User: Which surface of the chemotaxis protein CheX does this minibinder cover?

Target: MRTAVEAKMSTAAELCQNVQDLFGEAVSRALADIFSEMIPLPLGAAGDVEKRPEQFEDGFSALVGFVGDRRGLFGIHCNRELGQQCYQAMLGMDDDGTDEDIRDLVGEVANMLAGGVKAFLLDTGMSIEIAVPQVFSGGRYQVYLPAGGRWNGWVFQVNDAEILVELKLLD

Starting binder: MSELERQGERLAQALIAIFGPNSTATIEPYREEEDDEIYDTVGVTVTSDDGVWRIRIDEKVRSR

Folding the sequences together gives this model.
């Protein structure tokens, strides 16, 4: 095990002011694995998001809290059309699914994403524990996060739509 | 209790579970008019040591 100083100088120090970049790499890898293994649709490269969207229309969202070496929350958001396409791709058939089916899919994606992020971070020496994803949907809804802490968002292009993944670091 | 109100209660409990027992939640069902449309709305506010979470879900009311 490296000393705290050596970890800061070789890994943690280079990433200290870029914890969000470490999480972004973890998110990108985990999501790519999900779309290669469970949802056979092409996943585009991550794009950075500067302004957080607070309102969603005809969408599906999952929130996943985590604690440990860092505390925070992941959010995953997609619209209905993309949720249906992912559901169809996973099943290999032309079934749009019910709202409950799509919520279940989004929850499973969130759980797999969080697990992949946890595994990636552990390999870098960072340990977190993941809460159960909380999924919701609606024709129009707003999600406001706490003002403090630090926020990052990434969009991933899938077909004609985007998946938004966000991170709120609370410490 | 309406289905939207039940969704609000489930969401409040989930958010409390994320932020722990020091969290408190307020669930506010109401009806709102906007741009000649009528909506049933549930607002969920969870207050924790880390600040305030708010989720608001609108469902358009049909003419029946």
């Amino acid at each position: 095990m490296r000393t705290a100083v050596e970890a800061k100088m070789s890994t943690a120090a280079e990433l200290c002011q870029n914890v969000q970049d470490l999480f972004g790499e973890a998110v990108s890898r985990a999501l790519a694995d999900i779309f290669s293994e469970m949802i056979p649709l092409p996943l585009g490269a991550a794009g950075d998001v500067e302004k957080r969207p607070e309102q969603f229309e005809d969408g599906f969202s999952a929130l996943v809290g985590f604690v440990g070496d860092r505390r925070g929350l992941f959010g995953i958001h997609c619209n209905r059309e993309l949720g249906q396409q992912c559901y169809q791709a996973m099943l290999g058939m032309d079934d749009d699914g019910t709202d409950e089916d799509i919520r279940d899919l989004v929850g499973e994606v969130a759980n797999m994403l969080a697990g992949g992020v946890k595994a990636f971070l552990l390999d870098t020496g960072m340990s977190i524990e993941i809460a159960v994803p909380q999924v919701f949907s609606g024709g129009r809804y707003q999600v406001y996060l706490p003002a403090g802490g630090r926020w990052n968002g990434w969009v991933f292009q899938v077909n004609d739509a985007e998946i938004l993944v966000e991170l709120k670091l609370l410490d | 209790m309406s289905e939207l109100e039940r969704q609000g209660e489930r969401l409040a409990q989930a958010l409390i579970a994320i932020f722990g027992p020091n969290s408190t939640a307020t669930i506010e069902p109401y009806r709102e008019e906007e741009d000649d449309e009528i909506y049933d709305t549930v607002g969920v506010t969870v207050t924790s040591d880390d600040g305030v979470w708010r989720i608001r879900i609108d469902e358009k009311v049909r003419s029946r």

Advisor: It covers a patch of beta sheet and adjoining loops. The binder's third strand pairs with the target's backbone at Arg140, Gln142 and Tyr144, while its first helix lies across the sheet. All structures and binding effects here come from computation, not measurement.

User: If binder Ile57 to Tyr goes in, is the complex more or less stable?

Advisor: Less stable, by prediction. This third-strand residue keeps its contact with target Tyr141 and adds Phe136, but the rigid ring may fit the space poorly.

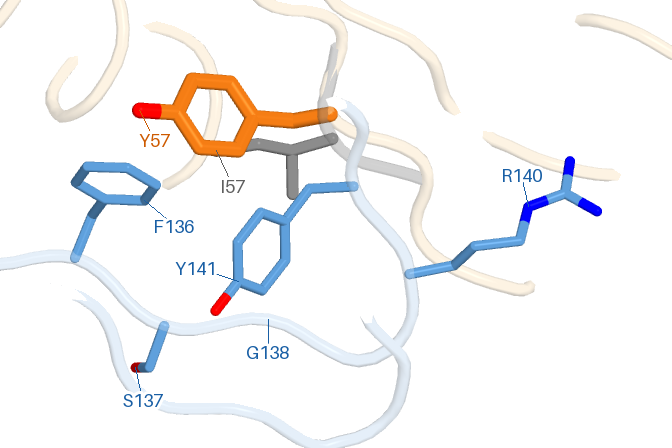
Ile57 to Tyr, with the old side chain gray, the new one orange and target residues, including Phe136 and Tyr141, blue. These views use one predicted model apiece and draw its polar contacts as dashes; some don't hold up in repeat predictions, and the text doesn't count them.

User: Does Leu15 to Ile reduce the binder's affinity?

Advisor: No, predicted affinity seems steady. Neither side chain at this helix position touches the target consistently, and binder Tyr39 loses contact with target Arg140 at no apparent cost.

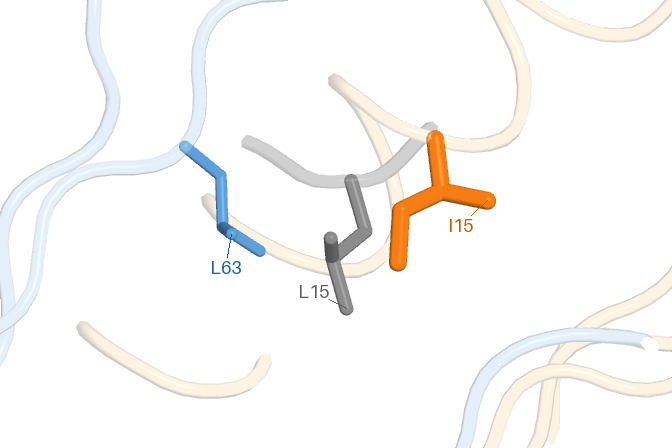
Leu15 to Ile, with target Leu63.

User: Is Trp53 to Arg enhancing, neutral or detrimental for affinity?

Advisor: Strongly detrimental, as modelled. The third-strand tryptophan rests against target Leu73, Leu145 and Pro146. With arginine the binder cannot be placed reliably, probably because a charge suits this nonpolar patch badly.

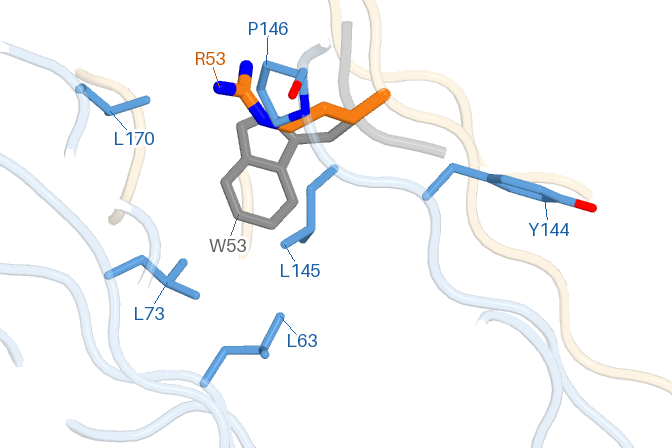
Trp53 to Arg, overlaid on the earlier pose, with target Leu73, Leu145 and Pro146.

User: Would Ile55 to Phe make the complex more or less stable?

Advisor: Less stable, the prediction says. This third-strand residue keeps target Val143 but trades Phe136 for Leu63, and binder Asp50 loses target Leu170. The ring may be too bulky here.

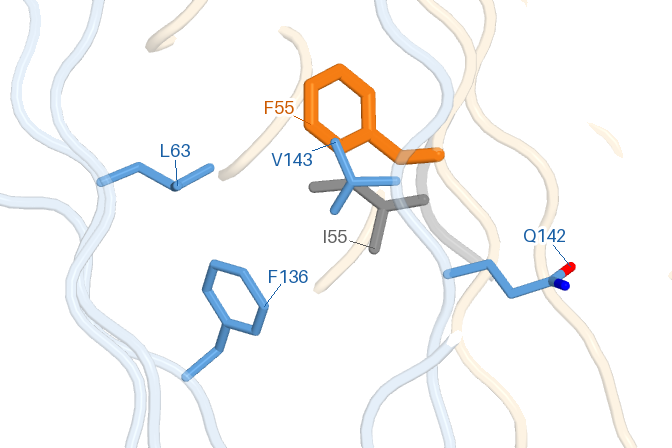
Ile55 to Phe, with target Leu63, Phe136 and Val143.

User: Does Ile57 to Met weaken binding?

Advisor: No, computed affinity holds. Methionine reaches target Phe136 as well as Tyr141, while binder Ile55 loses Phe136. Tyrosine touches the same residues, so flexibility may be why methionine is better tolerated.

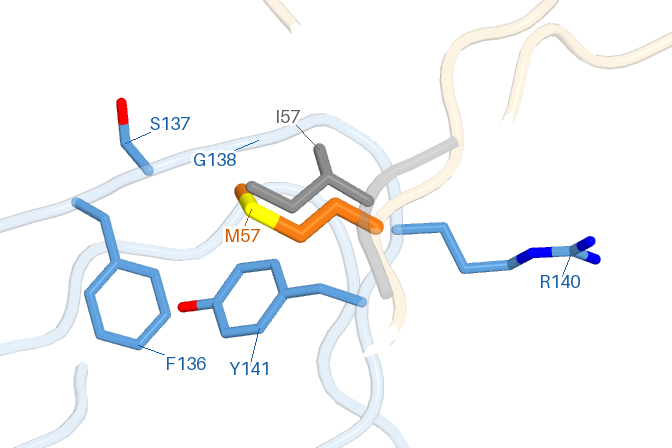
Ile57 to Met, with target Phe136 and Tyr141.

User: How would you classify Ala14 to Val?

Advisor: Detrimental to predicted affinity. This helix position still meets target Gln134, as binder Arg10 now does, but binder Asp50 and Ile55 lose target Leu170 and Phe136 respectively. The extra bulk may shift the binder.

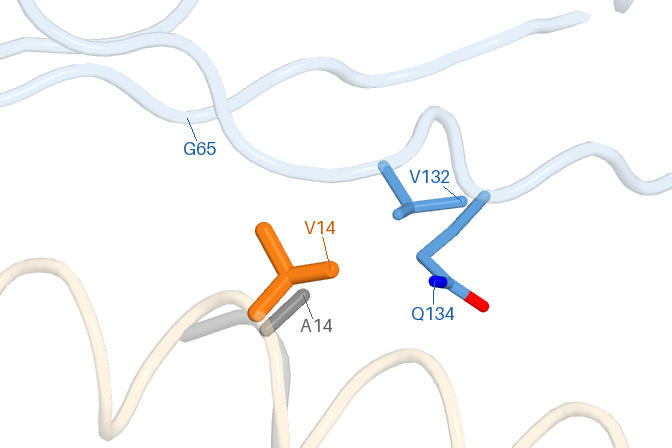
Ala14 to Val, with the old binder overlaid on the new pose, beside target Gly65, Val132 and Gln134.

User: With Ile55 to Gln, is the complex more or less stable?

Advisor: Far less stable, as computed. Isoleucine lies against target Phe136 and Val143, whereas glutamine yields no dependable binding arrangement. Burying a polar amide there is probably costly.

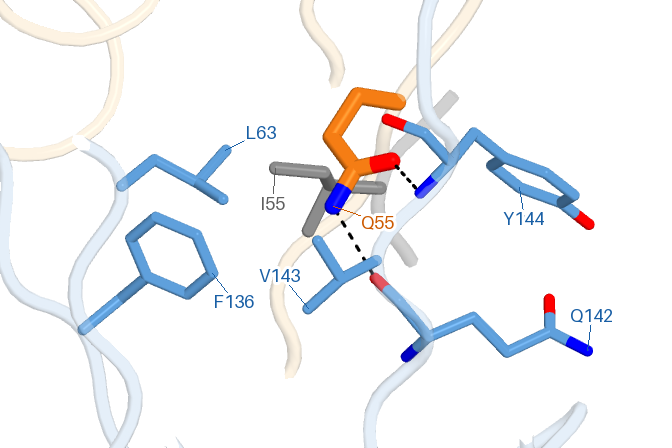
Ile55 to Gln, with target Leu63, Phe136 and Val143.

User: Does Arg54 to Lys reduce affinity?

Advisor: No, it is expected to stay level. Both third-strand residues lean on target Tyr144 and hydrogen-bond to it backbone to backbone.

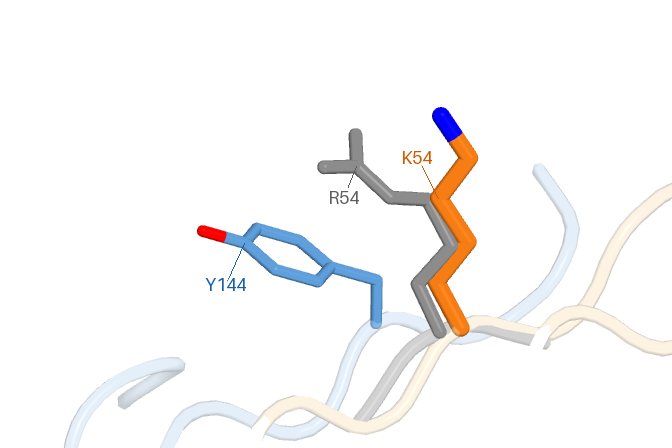
Arg54 to Lys, with target Tyr144.

User: Is Gly51 to Val enhancing, neutral or detrimental?

Advisor: Severely detrimental, by prediction. The loop glycine only grazes target Pro146, yet valine leaves the binder's placement uncertain. Contacts don't explain this; the loop may need backbone angles that glycine adopts more easily.

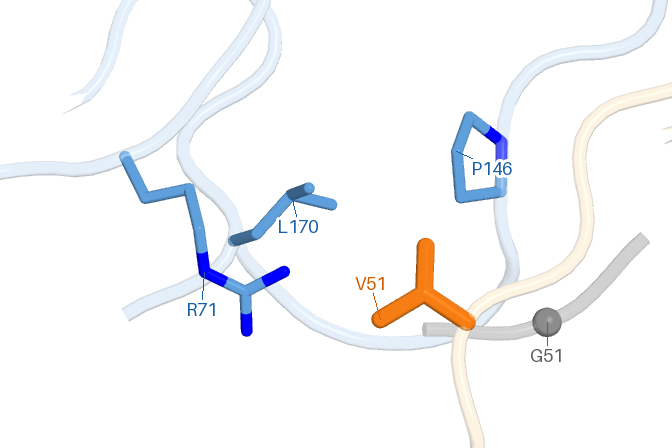
Gly51 to Val, with target Arg71, Pro146 and Leu170.

User: What does Phe19 to Val do to the complex's stability?

Advisor: It is modelled as about equally stable. This helix residue gives up target Leu170 and merely brushes Arg71, while binder Tyr39 loses target Arg140. The ring seems dispensable.

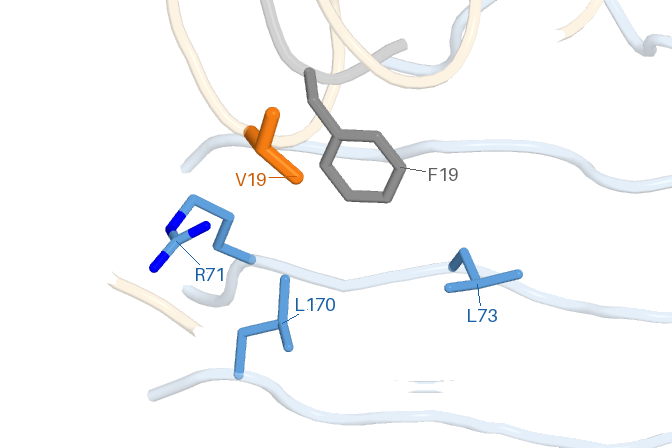
Phe19 to Val, with target Arg71, Leu73 and Leu170.

User: Does Arg54 to Met lower affinity?

Advisor: No, predicted affinity is similar. The backbone bond and packing with target Tyr144 persist, suggesting that the positive charge is unnecessary.

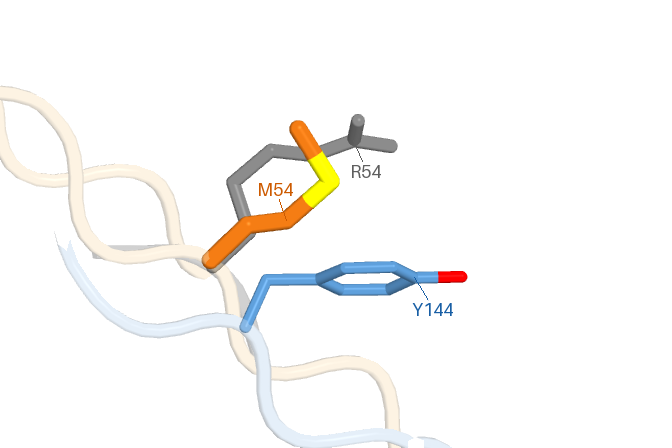
Arg54 to Met, with target Tyr144.

User: How would you class Ile18 to Lys?

Advisor: Highly detrimental, as computed. The helix isoleucine covers target Gly65, and lysine gives no trustworthy docking. Lacking a side chain, glycine probably leaves a hollow that suits a nonpolar group better than a charge.

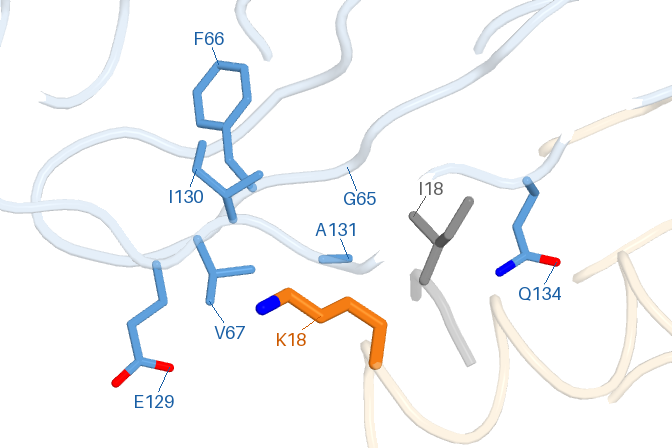
Ile18 to Lys, with target Gly65, Phe66 and Val67.

User: If Asp58 to Ser goes in, is the complex more or less stable?

Advisor: More stable, by prediction, and this variant replaces the starting design as the current lead. The third-strand residue loses its salt bridge to target Arg140, keeps its packing and backbone bond there, and adds a backbone bond to Gly139. Binder Glu3 and Glu32 gain salt bridges to target Arg103 and Arg140 respectively, and binder Glu59 meets target Gly138. Serine may let the strands pair further.

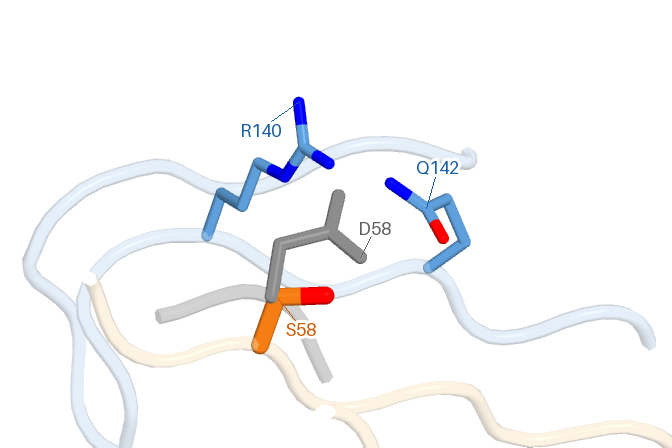
Asp58 to Ser, with target Arg140 and Gln142.

User: Does Tyr39 to Trp reduce the current lead's affinity?

Advisor: No, predicted affinity rises, and the substitution is kept. This second-strand residue still lies against target Arg140 and now reaches Gly139, plausibly because the broader ring covers more surface.

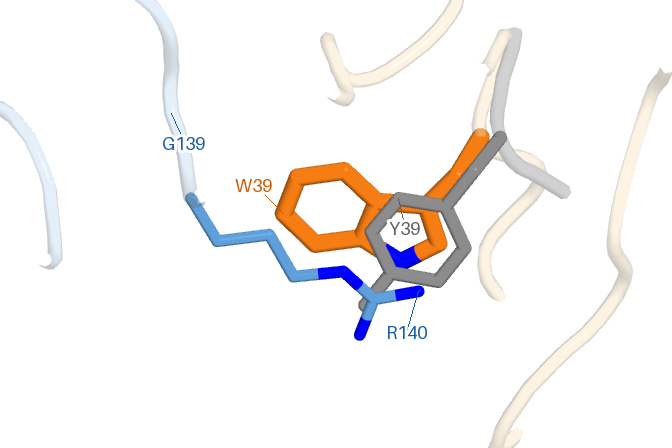
Tyr39 to Trp, with target Gly139 and Arg140.

User: Is Trp53 to Met enhancing, neutral or detrimental?

Advisor: Enhancing, as modelled, so it joins the current lead. Methionine retains target Leu145 and Pro146 but drops Leu73 and Leu170, which tryptophan touches going into this round. Binder Leu11 gains target Gln134 and binder Phe19 gains target Pro146, though binder Trp39 loses target Gly139. A slimmer side chain that, unlike arginine, stays nonpolar may help the helix settle.

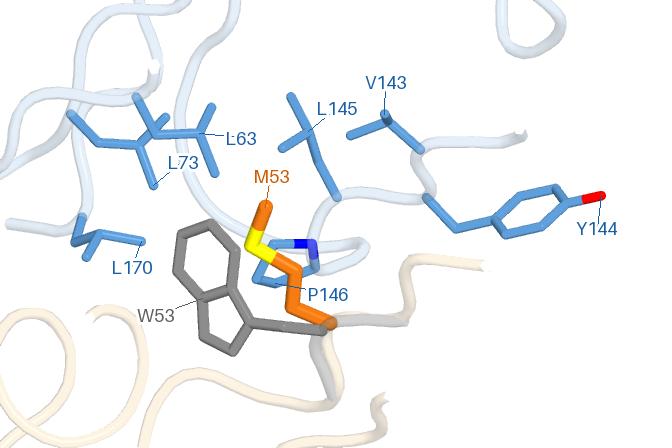
Trp53 to Met, with target Leu73, Leu145, Pro146 and Leu170.

User: Would Leu11 to Phe leave the complex more or less stable?

Advisor: Much less stable, the prediction says. This helix residue keeps target Phe136 but loses Gln134. Binder Gln7 and Ile57 part from Phe136, and binder Glu3 loses its salt bridge to target Arg103. The ring may wedge the helix away.

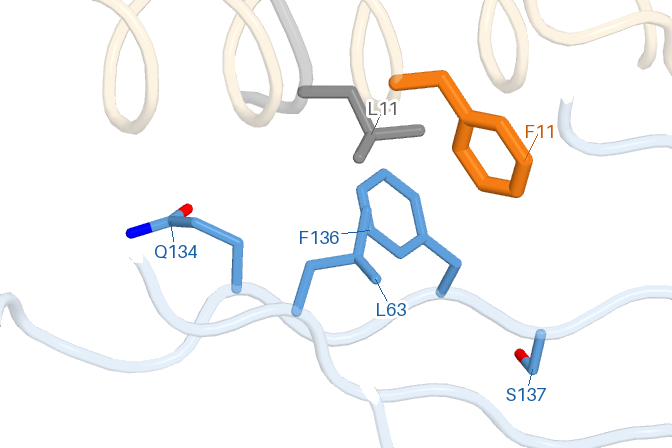
Leu11 to Phe, with target Gln134 and Phe136.

User: Does Val52 to Glu weaken binding?

Advisor: No, computed affinity seems unchanged. Either third-strand residue only skims target Tyr144, Leu145 and Pro146. A new hydrogen bond from binder Arg56 to target Gln142 brings no evident benefit.

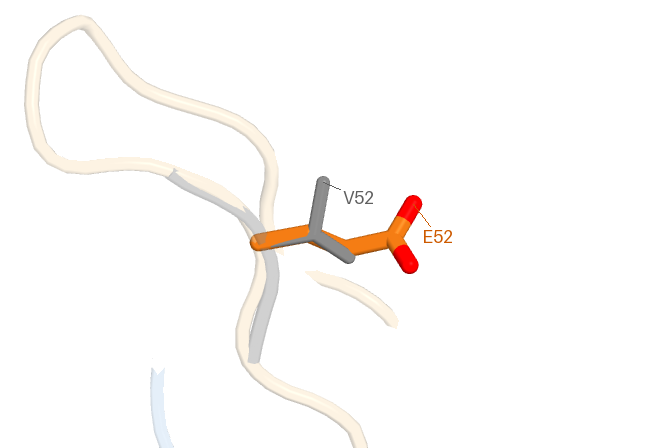
Val52 to Glu, with no target residue near enough to draw.

User: How would you classify Arg54 to Asn?

Advisor: Neutral, by prediction. Asparagine preserves the packing and backbone bond with target Tyr144, as lysine and methionine do, so the backbone probably matters most here.

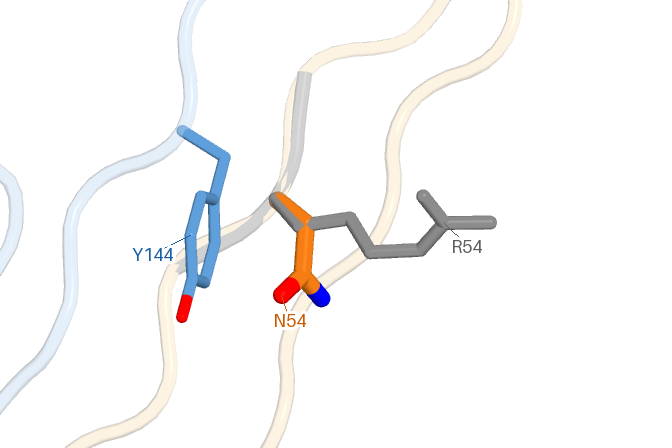
Arg54 to Asn, with target Tyr144.

User: Which design comes out best overall?

Advisor: The one carrying Asp58 to Ser, Tyr39 to Trp and Trp53 to Met. It is predicted to bind far better than the start, with a confidently modelled interface.

Final binder: MSELERQGERLAQALIAIFGPNSTATIEPYREEEDDEIWDTVGVTVTSDDGVMRIRISEKVRSR

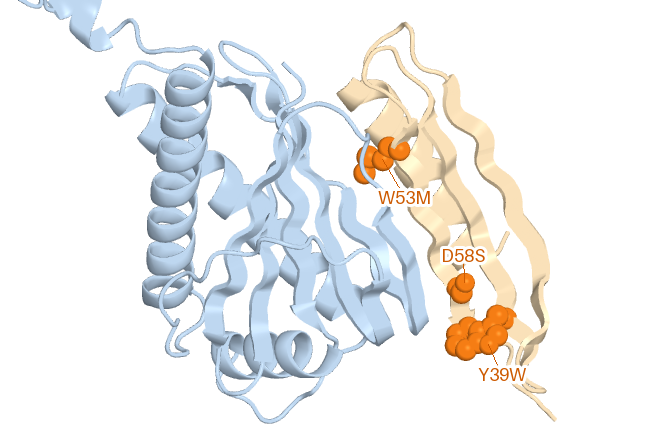
The final complex, with the target pale blue, the binder pale orange and side chains that differ from the start as orange spheres.

User: What does this target want from a binder?

Advisor: The predictions favor a strand that pairs with target Gly139 to Tyr144 through the backbone of binder positions 54, 56 and 58. Position 54 accepts varied side chains, and 58 does better with serine than aspartate. Alongside, they favor medium-sized nonpolar residues: methionine at 53 against target Leu145 and Pro146, isoleucine at 55 against Phe136 and Val143, and isoleucine or methionine at 57 against Tyr141.

Elsewhere on the binder, they favor Leu11, Ala14 and Ile18 on the helix, Gly51 in the loop, and Trp39 over target Arg140. Acidic binder residues meet target Arg71, Arg103 and Arg140. The predictions argue against positive charge at binder positions 18 and 53, a polar amide at 55, aromatic rings at 11, 55 and 57, and valine's added bulk at 14 and 51.